Interviewer: The target is a YwqK family antitoxin from a toxin-antitoxin system in Aureivirga. Its sequence, possibly just one domain, is: MKKVLFTISVLIGLGLSAQTKEPTYEKNEDLVKVTYYHDNGEVREQGFFKDKRLHGTWVKYNSNGEKVTLGNYYNGKKVGKWLFWQDDVLKEVNYDNNQVASVSKWKEASKVAYK

The starting design, a 94-residue minibinder, is: MTAKQRIAQGKLYIEATKELSEAAKSGEVDEKEAKKLFRAMLKTVEKLELQVDIQIAVAKSRQGEPDQEELIKLLNQAEEALKEAASLLKEALQ

Folding the sequences together gives this model.
């Protein structure tokens, strides 16, 4: 009896502690929205998960809330236009089913307006 | 939660399920109350399995970044422990 209560209490404690800095998962039917956080509590990465694979729009942010990656997955594979902000460069990579189709770069990416 | 913490959590669910099953069989815990706990534990374990599946998918998408291969290895161990816990819980609820 006491050992069982102790083991269950430890499980409850772990679950409660994990929710304050752990990723969040918002399930709606077969789609799960996943959010990861920086240590400062700001969003680090967010996207969707479907049928055990990455799916839909995925975005990464630096700790100042600025986008550093934006793109889409379909059935776990990169598709379409992917944007990577690194230092002063915006890199656009177009994917066809995880394969790079084209690459473009723009200097002074901080001055380029993207949505 | 680290991948190592998830492994430990899965093993604790395995242990807790076995201990609660023994307590229910011995009469130390009422059988109806034990089944309520098993149901709650199974819902939690299934949620944890989903979280690990997502982490594995993310880690696989990051192959080429540091430590992703080791992370995938540890997450697979966590998944195995959680699957065993779920199996024991489903058996206890039959």
């Amino acid at each position: 009896m006491k050992k069982v209560l102790f083991t269950i209490s430890v499980l409850i404690g772990l679950g409660l502690s994990a929710q304050t800095k752990e990723p969040t998962y918002e399930k709606n039917e077969d789609l799960v929205k996943v959010t990861y956080y920086h240590d400062n509590g700001e969003v680090r990465e967010q996207g969707f998960f479907k049928d055990k694979r990455l799916h839909g729009t995925w975005v990464k942010y630096n700790s100042n809330g600025e986008k550093v990656t934006l793109g889409n997955y379909y059935n776990g594979k990169k598709v379409g236009k992917w944007l990577f902000w690194q230092d002063d460069v915006l890199k656009e990579v177009n994917y066809d089913n995880n394969q790079v189709a084209s690459v473009s770069k723009w200097k002074e990416a901080s001055k380029v307006a993207y949505k | 939660m680290t991948a190592k913490q998830r492994i430990a959590q899965g093993k604790l669910y395995i242990e807790a399920t076995k201990e609660l099953s023994e307590a229910a069989k011995s009469g130390e815990v009422d059988e109806k109350e034990a089944k309520k706990l098993f149901r709650a534990m199974l819902k939690t374990v299934e949620k944890l399995e989903l979280q690990v599946d997502i982490q594995i998918a993310v880690a696989k998408s990051r192959q080429g970044e540091p430590d992703q291969e080791e992370l995938i290895k540890l997450l697979n161990q966590a998944e195995e422990a959680l699957k065993e816990a779920a199996s024991l819980l489903k058996e206890a609820l039959q």

How does it sit?

Designer: Binder helix 1 lies along the target's N-terminal helix, with L12 and Y13 against target L11, A16 against T7, L20 against V4, and E19 reaching K3 and T7. Binder helix 2 crosses the target's strands. Its L50, Q51, I54, A57 and V58 cover a largely hydrophobic patch of target Y25, V32, V34, F49, L54 and W58, and its R62 pairs with target E45. Every structure and effect on binding here is a computed estimate, not a measurement.

Interviewer: The first step is E15G, in helix 1, where the glutamate only grazes target K3. How would affinity compare with the starting design?

Designer: It is predicted to be comparable. Glycine makes no steady contact. Binder A16 leaves target T7 and binder E19 loses its salt bridge to K3, while binder L20, L37 and M41 meet target I8. This region seems able to trade contacts at little cost. The start remains the working design.

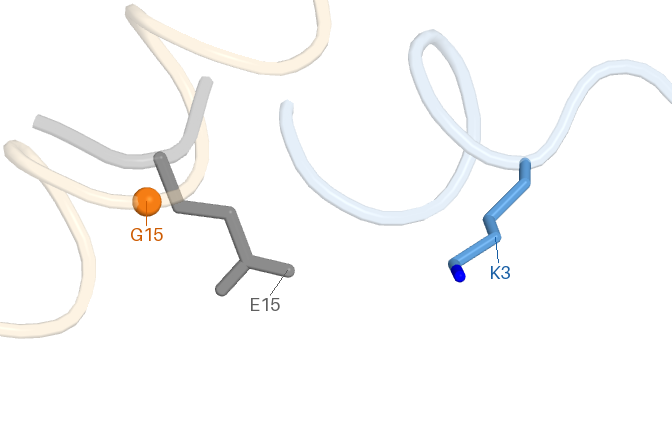
E15G near target K3, with the old side chain gray, the new one orange and target residues blue. Only one of the repeated predictions is pictured each time, with dashes for its possible hydrogen bonds; the text goes by what most predictions agree on, which may be fewer bonds.

Interviewer: A57 in helix 2 rests against target F49 and L54. True or false: A57L binds less tightly than the working design.

Designer: True, and the predicted loss is large. The binder no longer has a placement that can be trusted, so there are no new contacts to describe. Alanine probably lets the helix lie close to the strands, leaving no room for leucine. The mutation is dropped.

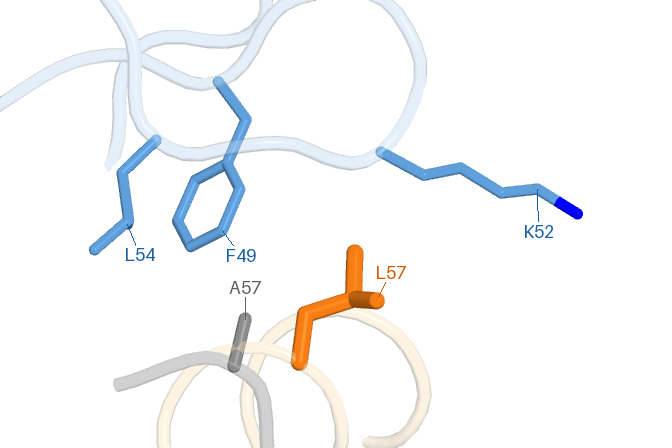
A57L with target F49, K52 and L54.

Interviewer: Back to E15 and its glancing contact with target K3. With E15D, is binding tightened or loosened?

Designer: Seemingly neither, in the prediction. Aspartate keeps the charge but finds no lasting partner. Among small shifts elsewhere, binder E28 meets target M1 and binder M1 loses a backbone hydrogen bond to target E22. With glycine also tolerated, position 15 appears to contribute little. We keep the glutamate.

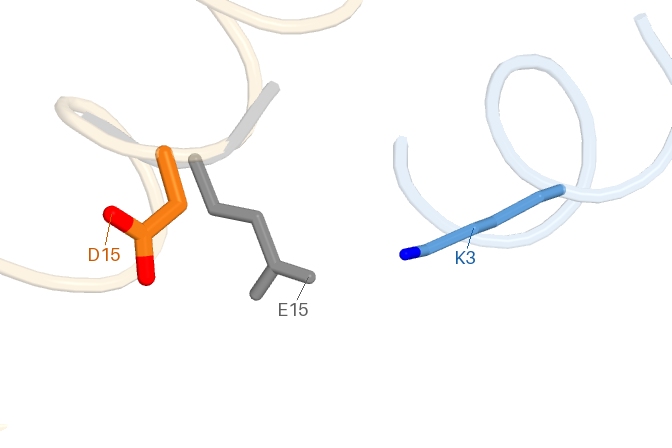
E15D beside target K3.

Interviewer: L20 in helix 1 sits against target V4. If we swap in L20I, does the binder hold on any differently?

Designer: Not really; the modelled hold is as before. Isoleucine only brushes V4, and binder A16 slips off target T7. A snug fit here seems to matter little. Leucine stays.

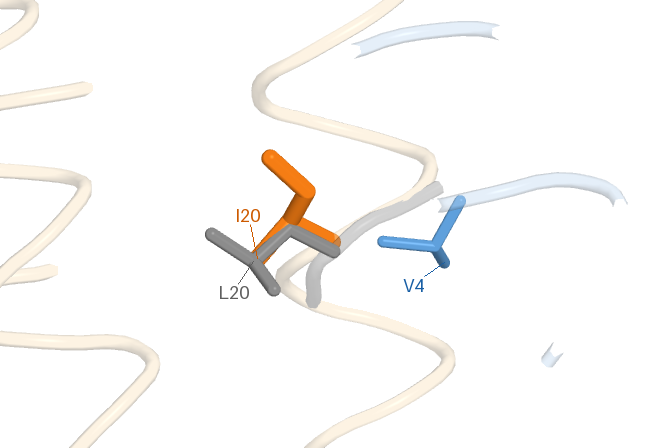
L20I beside target V4.

Interviewer: E19, also in helix 1, leans on target K3, forms a salt bridge with it and hydrogen-bonds to T7. Is E19S a tighter or a looser binder?

Designer: Neither; predicted affinity matches the working design, which stays as it is. Serine just skims target K3 and V4. Exposed polar interactions compete with water, which may be why these ones can go without a clear penalty.

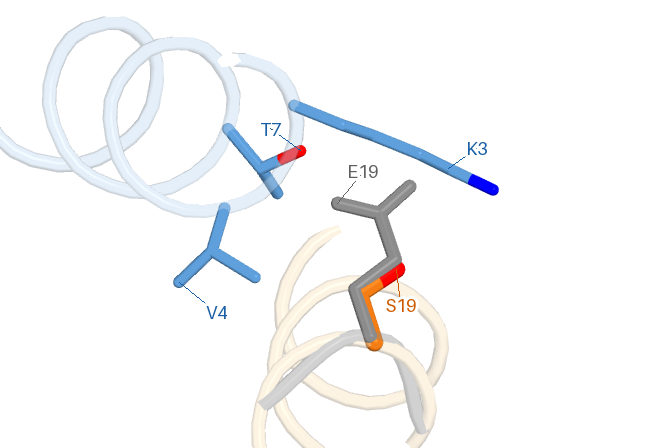
E19S with target K3, V4 and T7.

Interviewer: L50 in helix 2 lies on target V32 and F49. Does L50N impair binding?

Designer: Yes, the prediction is a severe impairment, and the binder's position on the target becomes uncertain. Asparagine is shorter and polar, and those nonpolar side chains offer its amide no hydrogen bonds. Leucine probably serves as a hydrophobic anchor, and we keep it.

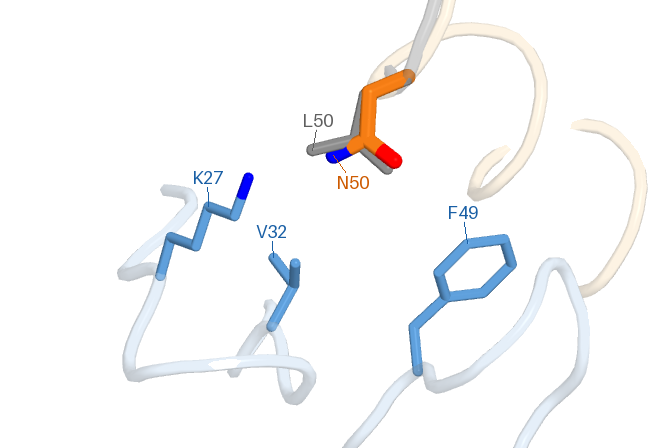
L50N with target K27, V32 and F49.

Interviewer: Q55 in helix 2 lightly touches target Y36. Imagine a version differing only by Q55F. How would its affinity compare?

Designer: Predicted affinity is lower, so the mutation is set aside. The ring does settle against Y36, while binder M1 loses its hydrogen bond to target E22. The contacts don't clearly explain the drop, though this edge of the patch may prefer a polar side chain.

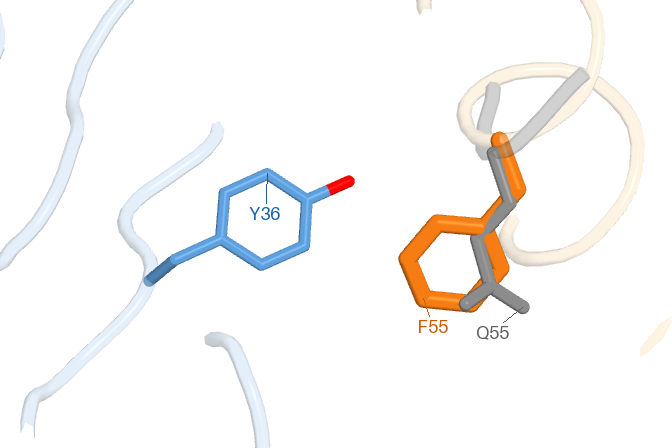
Q55F beside target Y36.

Interviewer: I54 sits in the middle of the patch, on target Y25, V32, V34 and F49. True or false: I54V binds less tightly.

Designer: False; it is predicted to bind more tightly, and it becomes the working design. Valine keeps Y25, V34 and F49 but gives up V32. The salt bridge from binder E19 to target K3 also goes, as does binder V58's contact with target W58. Those losses don't explain a gain, but one carbon fewer may let the helix seat more comfortably.

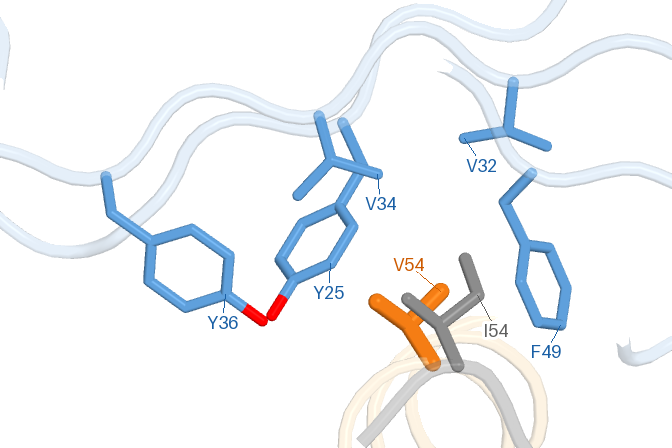
I54V among target Y25, V32, V34, Y36 and F49.

Interviewer: With V54 in place, Q55 has no steady contact with the target. Does Q55E tighten or loosen binding?

Designer: It tightens it, by the look of the prediction, so E55 joins V54 in the working design. The glutamate lightly touches target Y25 and Y36, and binder V58 returns to target W58. A carboxylate can accept hydrogen bonds from tyrosine hydroxyls, which phenylalanine cannot. That is a plausible reason, although the contacts at this step are faint.

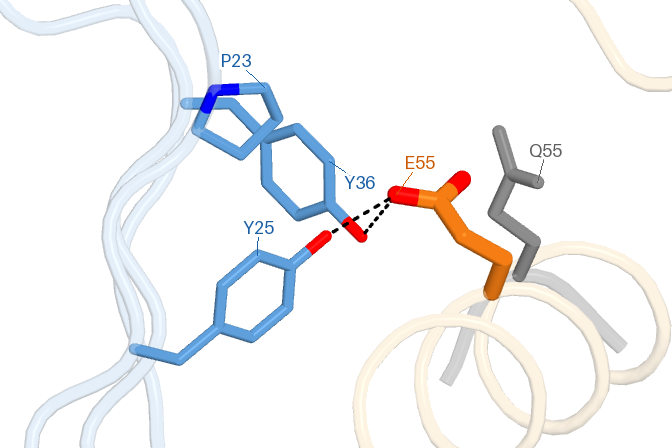
Q55E with target P23, Y25 and Y36.

Interviewer: Y13 in helix 1 rests on target L11. If we swap in Y13F, does the hold change?

Designer: Not really, according to the model. The ring stays on L11, suggesting the hydroxyl is dispensable. Binder L20 and M41 pick up target I8, and M41 also reaches I12, while binder A16 and E19 lose contacts toward the start of that helix. Tyrosine stays.

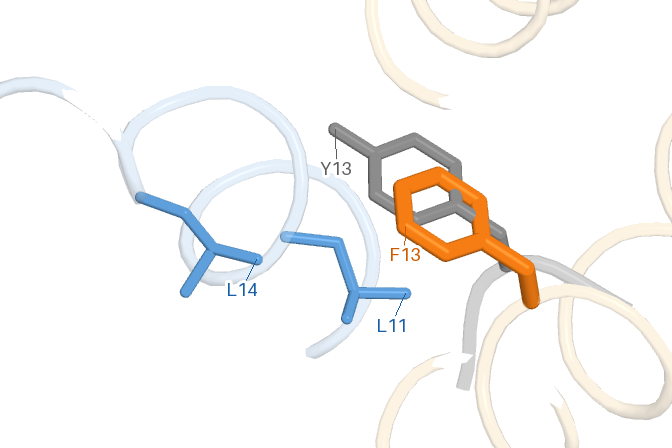
Y13F with target L11 and L14.

Interviewer: R6, early in helix 1, just grazes target Y25. Relative to the working design, is R6Y tighter or looser?

Designer: Tighter, as predicted, and it is carried forward, making the working design R6Y/I54V/Q55E. The tyrosine also only grazes Y25, while binder A16 leaves target T7 and binder L50 leaves target F49. The contacts don't account for the improvement. An effect on the binder's own fold is possible, but that is a guess.

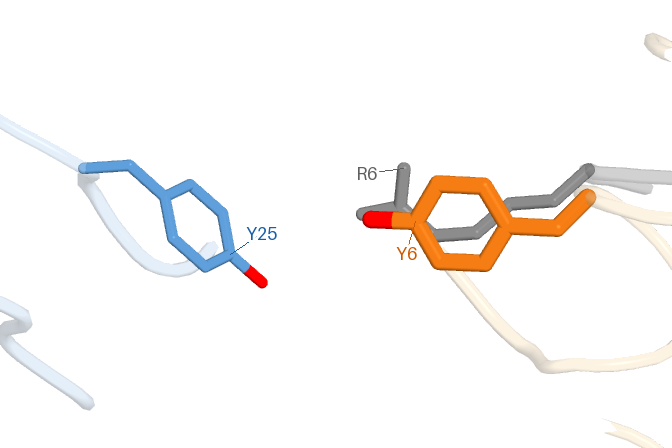
R6Y beside target Y25.

Interviewer: V54 sits on target Y25, V34 and F49. Does V54Y impair binding?

Designer: Yes, predicted binding is impaired, so valine stays. Tyrosine keeps those neighbours and extends to target Y36 and W58, and binder L50 and D53 find new packing nearby. But binder D53 loses a salt bridge to target K52, and binder E55 loses a hydrogen bond to target Y25. The ring probably pushes the helix out of its preferred seat. Since valine also beats isoleucine, this site seems to favor a compact side chain.

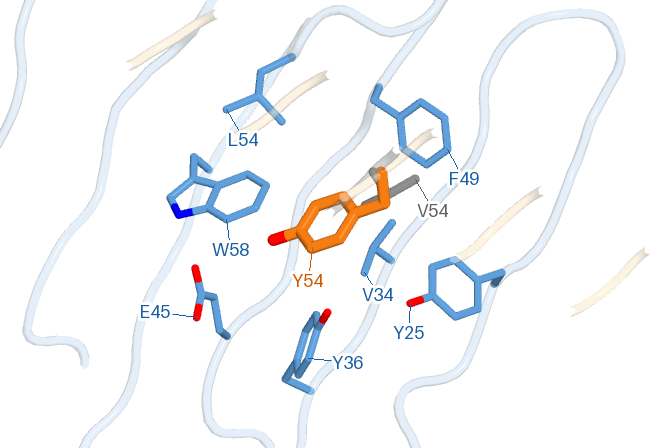
V54Y among target Y25, V34, Y36, E45, F49, L54 and W58.

Interviewer: Y13 still rests on target L11. Imagine Y13F again, now with Y6 present. How would affinity compare?

Designer: The computed affinity is roughly unchanged, and the mutation is not kept. Phenylalanine stays on L11. Binder A40 and M41 reach target I12, M41 also meets I8, and binder E19 loses its hydrogen bond to target T7. The hydroxyl looks optional in both backgrounds.

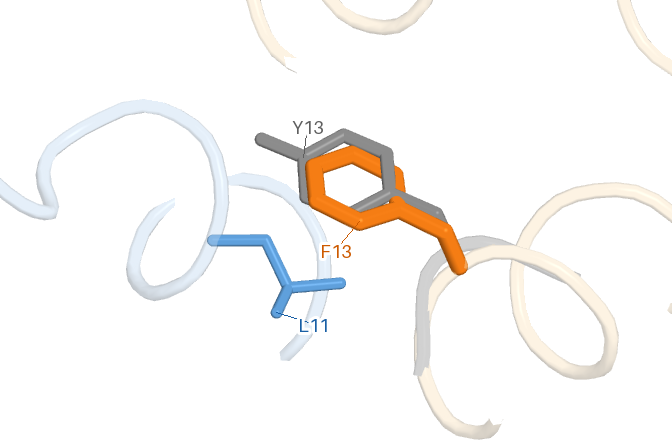
Y13F beside target L11.

Interviewer: T44 in helix 2 has no regular partner on the target. True or false: T44S binds less tightly.

Designer: False; predicted binding is about equal. Serine brushes target I12, binder M41 meets target I8, and the hydrogen bond from binder E19 to target T7 goes. Threonine's methyl group seems to matter little this far out. The working design is unchanged.

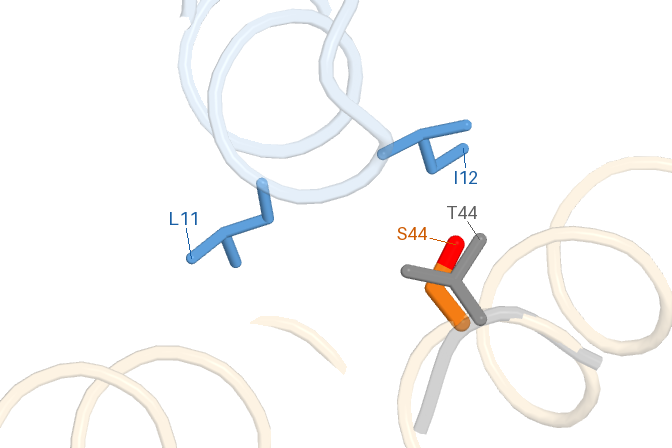
T44S with target L11 and I12.

Interviewer: Q51 in helix 2 lies against target Y25. With Q51E, is binding tightened or loosened?

Designer: Apparently neither, in the model. Glutamate lies against Y25 too, and nothing else shifts. The two side chains are nearly the same shape, so this contact probably depends more on shape than charge. We keep glutamine.

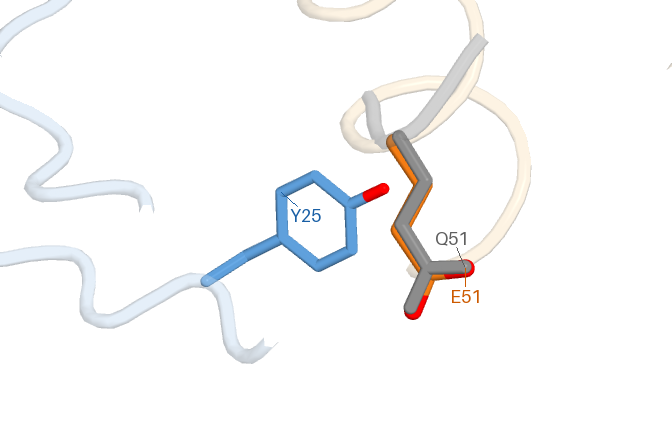
Q51E beside target Y25.

Interviewer: Q9 in helix 1 skims target L14. If we swap in Q9R, does the binder hold on differently?

Designer: No, the expected hold is the same. Arginine skims target L11 instead. Neither leucine offers a partner for its charge, which may be why nothing is gained. The mutation is left out.

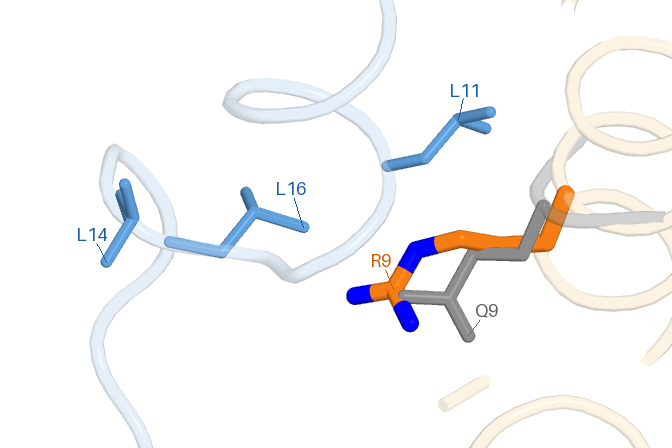
Q9R with target L11, L14 and L16.

Interviewer: Binder L12 in helix 1 sits against target L11. Is L12H tighter or looser?

Designer: Neither; it is predicted to match the working design, which keeps its leucine. Histidine still contacts L11, though binder E19 loses its hydrogen bond to target T7. The site may be open enough to accept a more polar side chain.

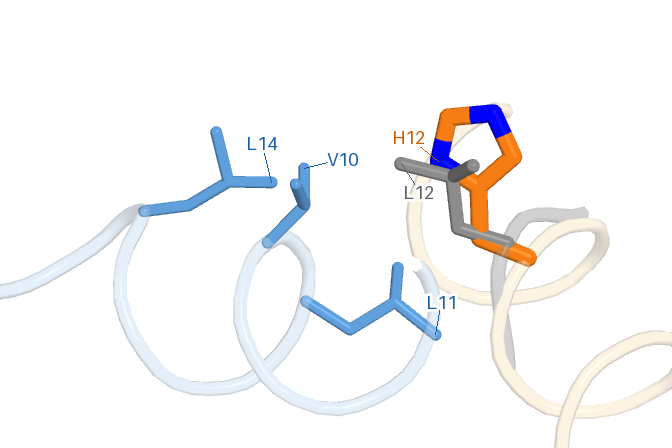
L12H with target V10, L11 and L14.

Interviewer: Take that same leucine, against target L11. Does L12E impair binding?

Designer: No, binding is left intact in the prediction, with no gain to carry forward. Glutamate stays against L11, perhaps through its nonpolar stem. Binder Y13 hydrogen-bonds to the L11 backbone, binder A40 and M41 meet target I12 and I8, and E19 again lets go of T7. Tolerating both histidine and a charge suggests position 12 is partly exposed.

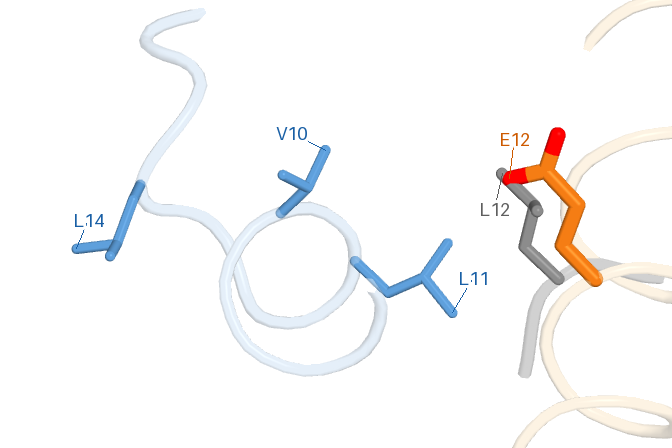
L12E with target V10, L11 and L14.

Interviewer: Which design comes out best overall?

Designer: R6Y/I54V/Q55E, which is predicted to bind far better than the start and has a confidently modelled interface. Its sequence is: MTAKQYIAQGKLYIEATKELSEAAKSGEVDEKEAKKLFRAMLKTVEKLELQVDVEIAVAKSRQGEPDQEELIKLLNQAEEALKEAASLLKEALQ

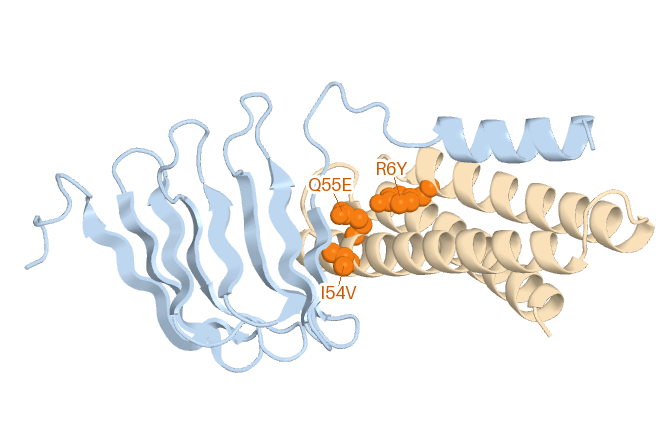
The whole final complex, with the target pale blue, the binder pale orange and the side chains that differ from the start as orange spheres.

Interviewer: So what does this target want from a binder?

Designer: The predictions favor a close fit of helix 2 against the target's strands. That means a hydrophobic leucine at binder position 50, against target V32 and K27 in the final model, a compact valine at 54 on Y25, V34 and F49, and a small alanine at 57 against F49 and L54. At 55 they favor glutamate, which in the final model hydrogen-bonds to target Y25 and Y36. Tyrosine is preferred to arginine at 6, for unclear reasons.

Binder V58 on target W58 and the salt bridges from binder D53 and R62 to target K52 and E45 complete that face, though no step tests them directly. The positions tried along the target's N-terminal helix accept varied side chains without predicted gain or loss. The things to avoid, on these predictions, are above all added bulk at 57 and a polar residue like asparagine at 50, followed by aromatic rings at 54 or 55, even when they add contacts.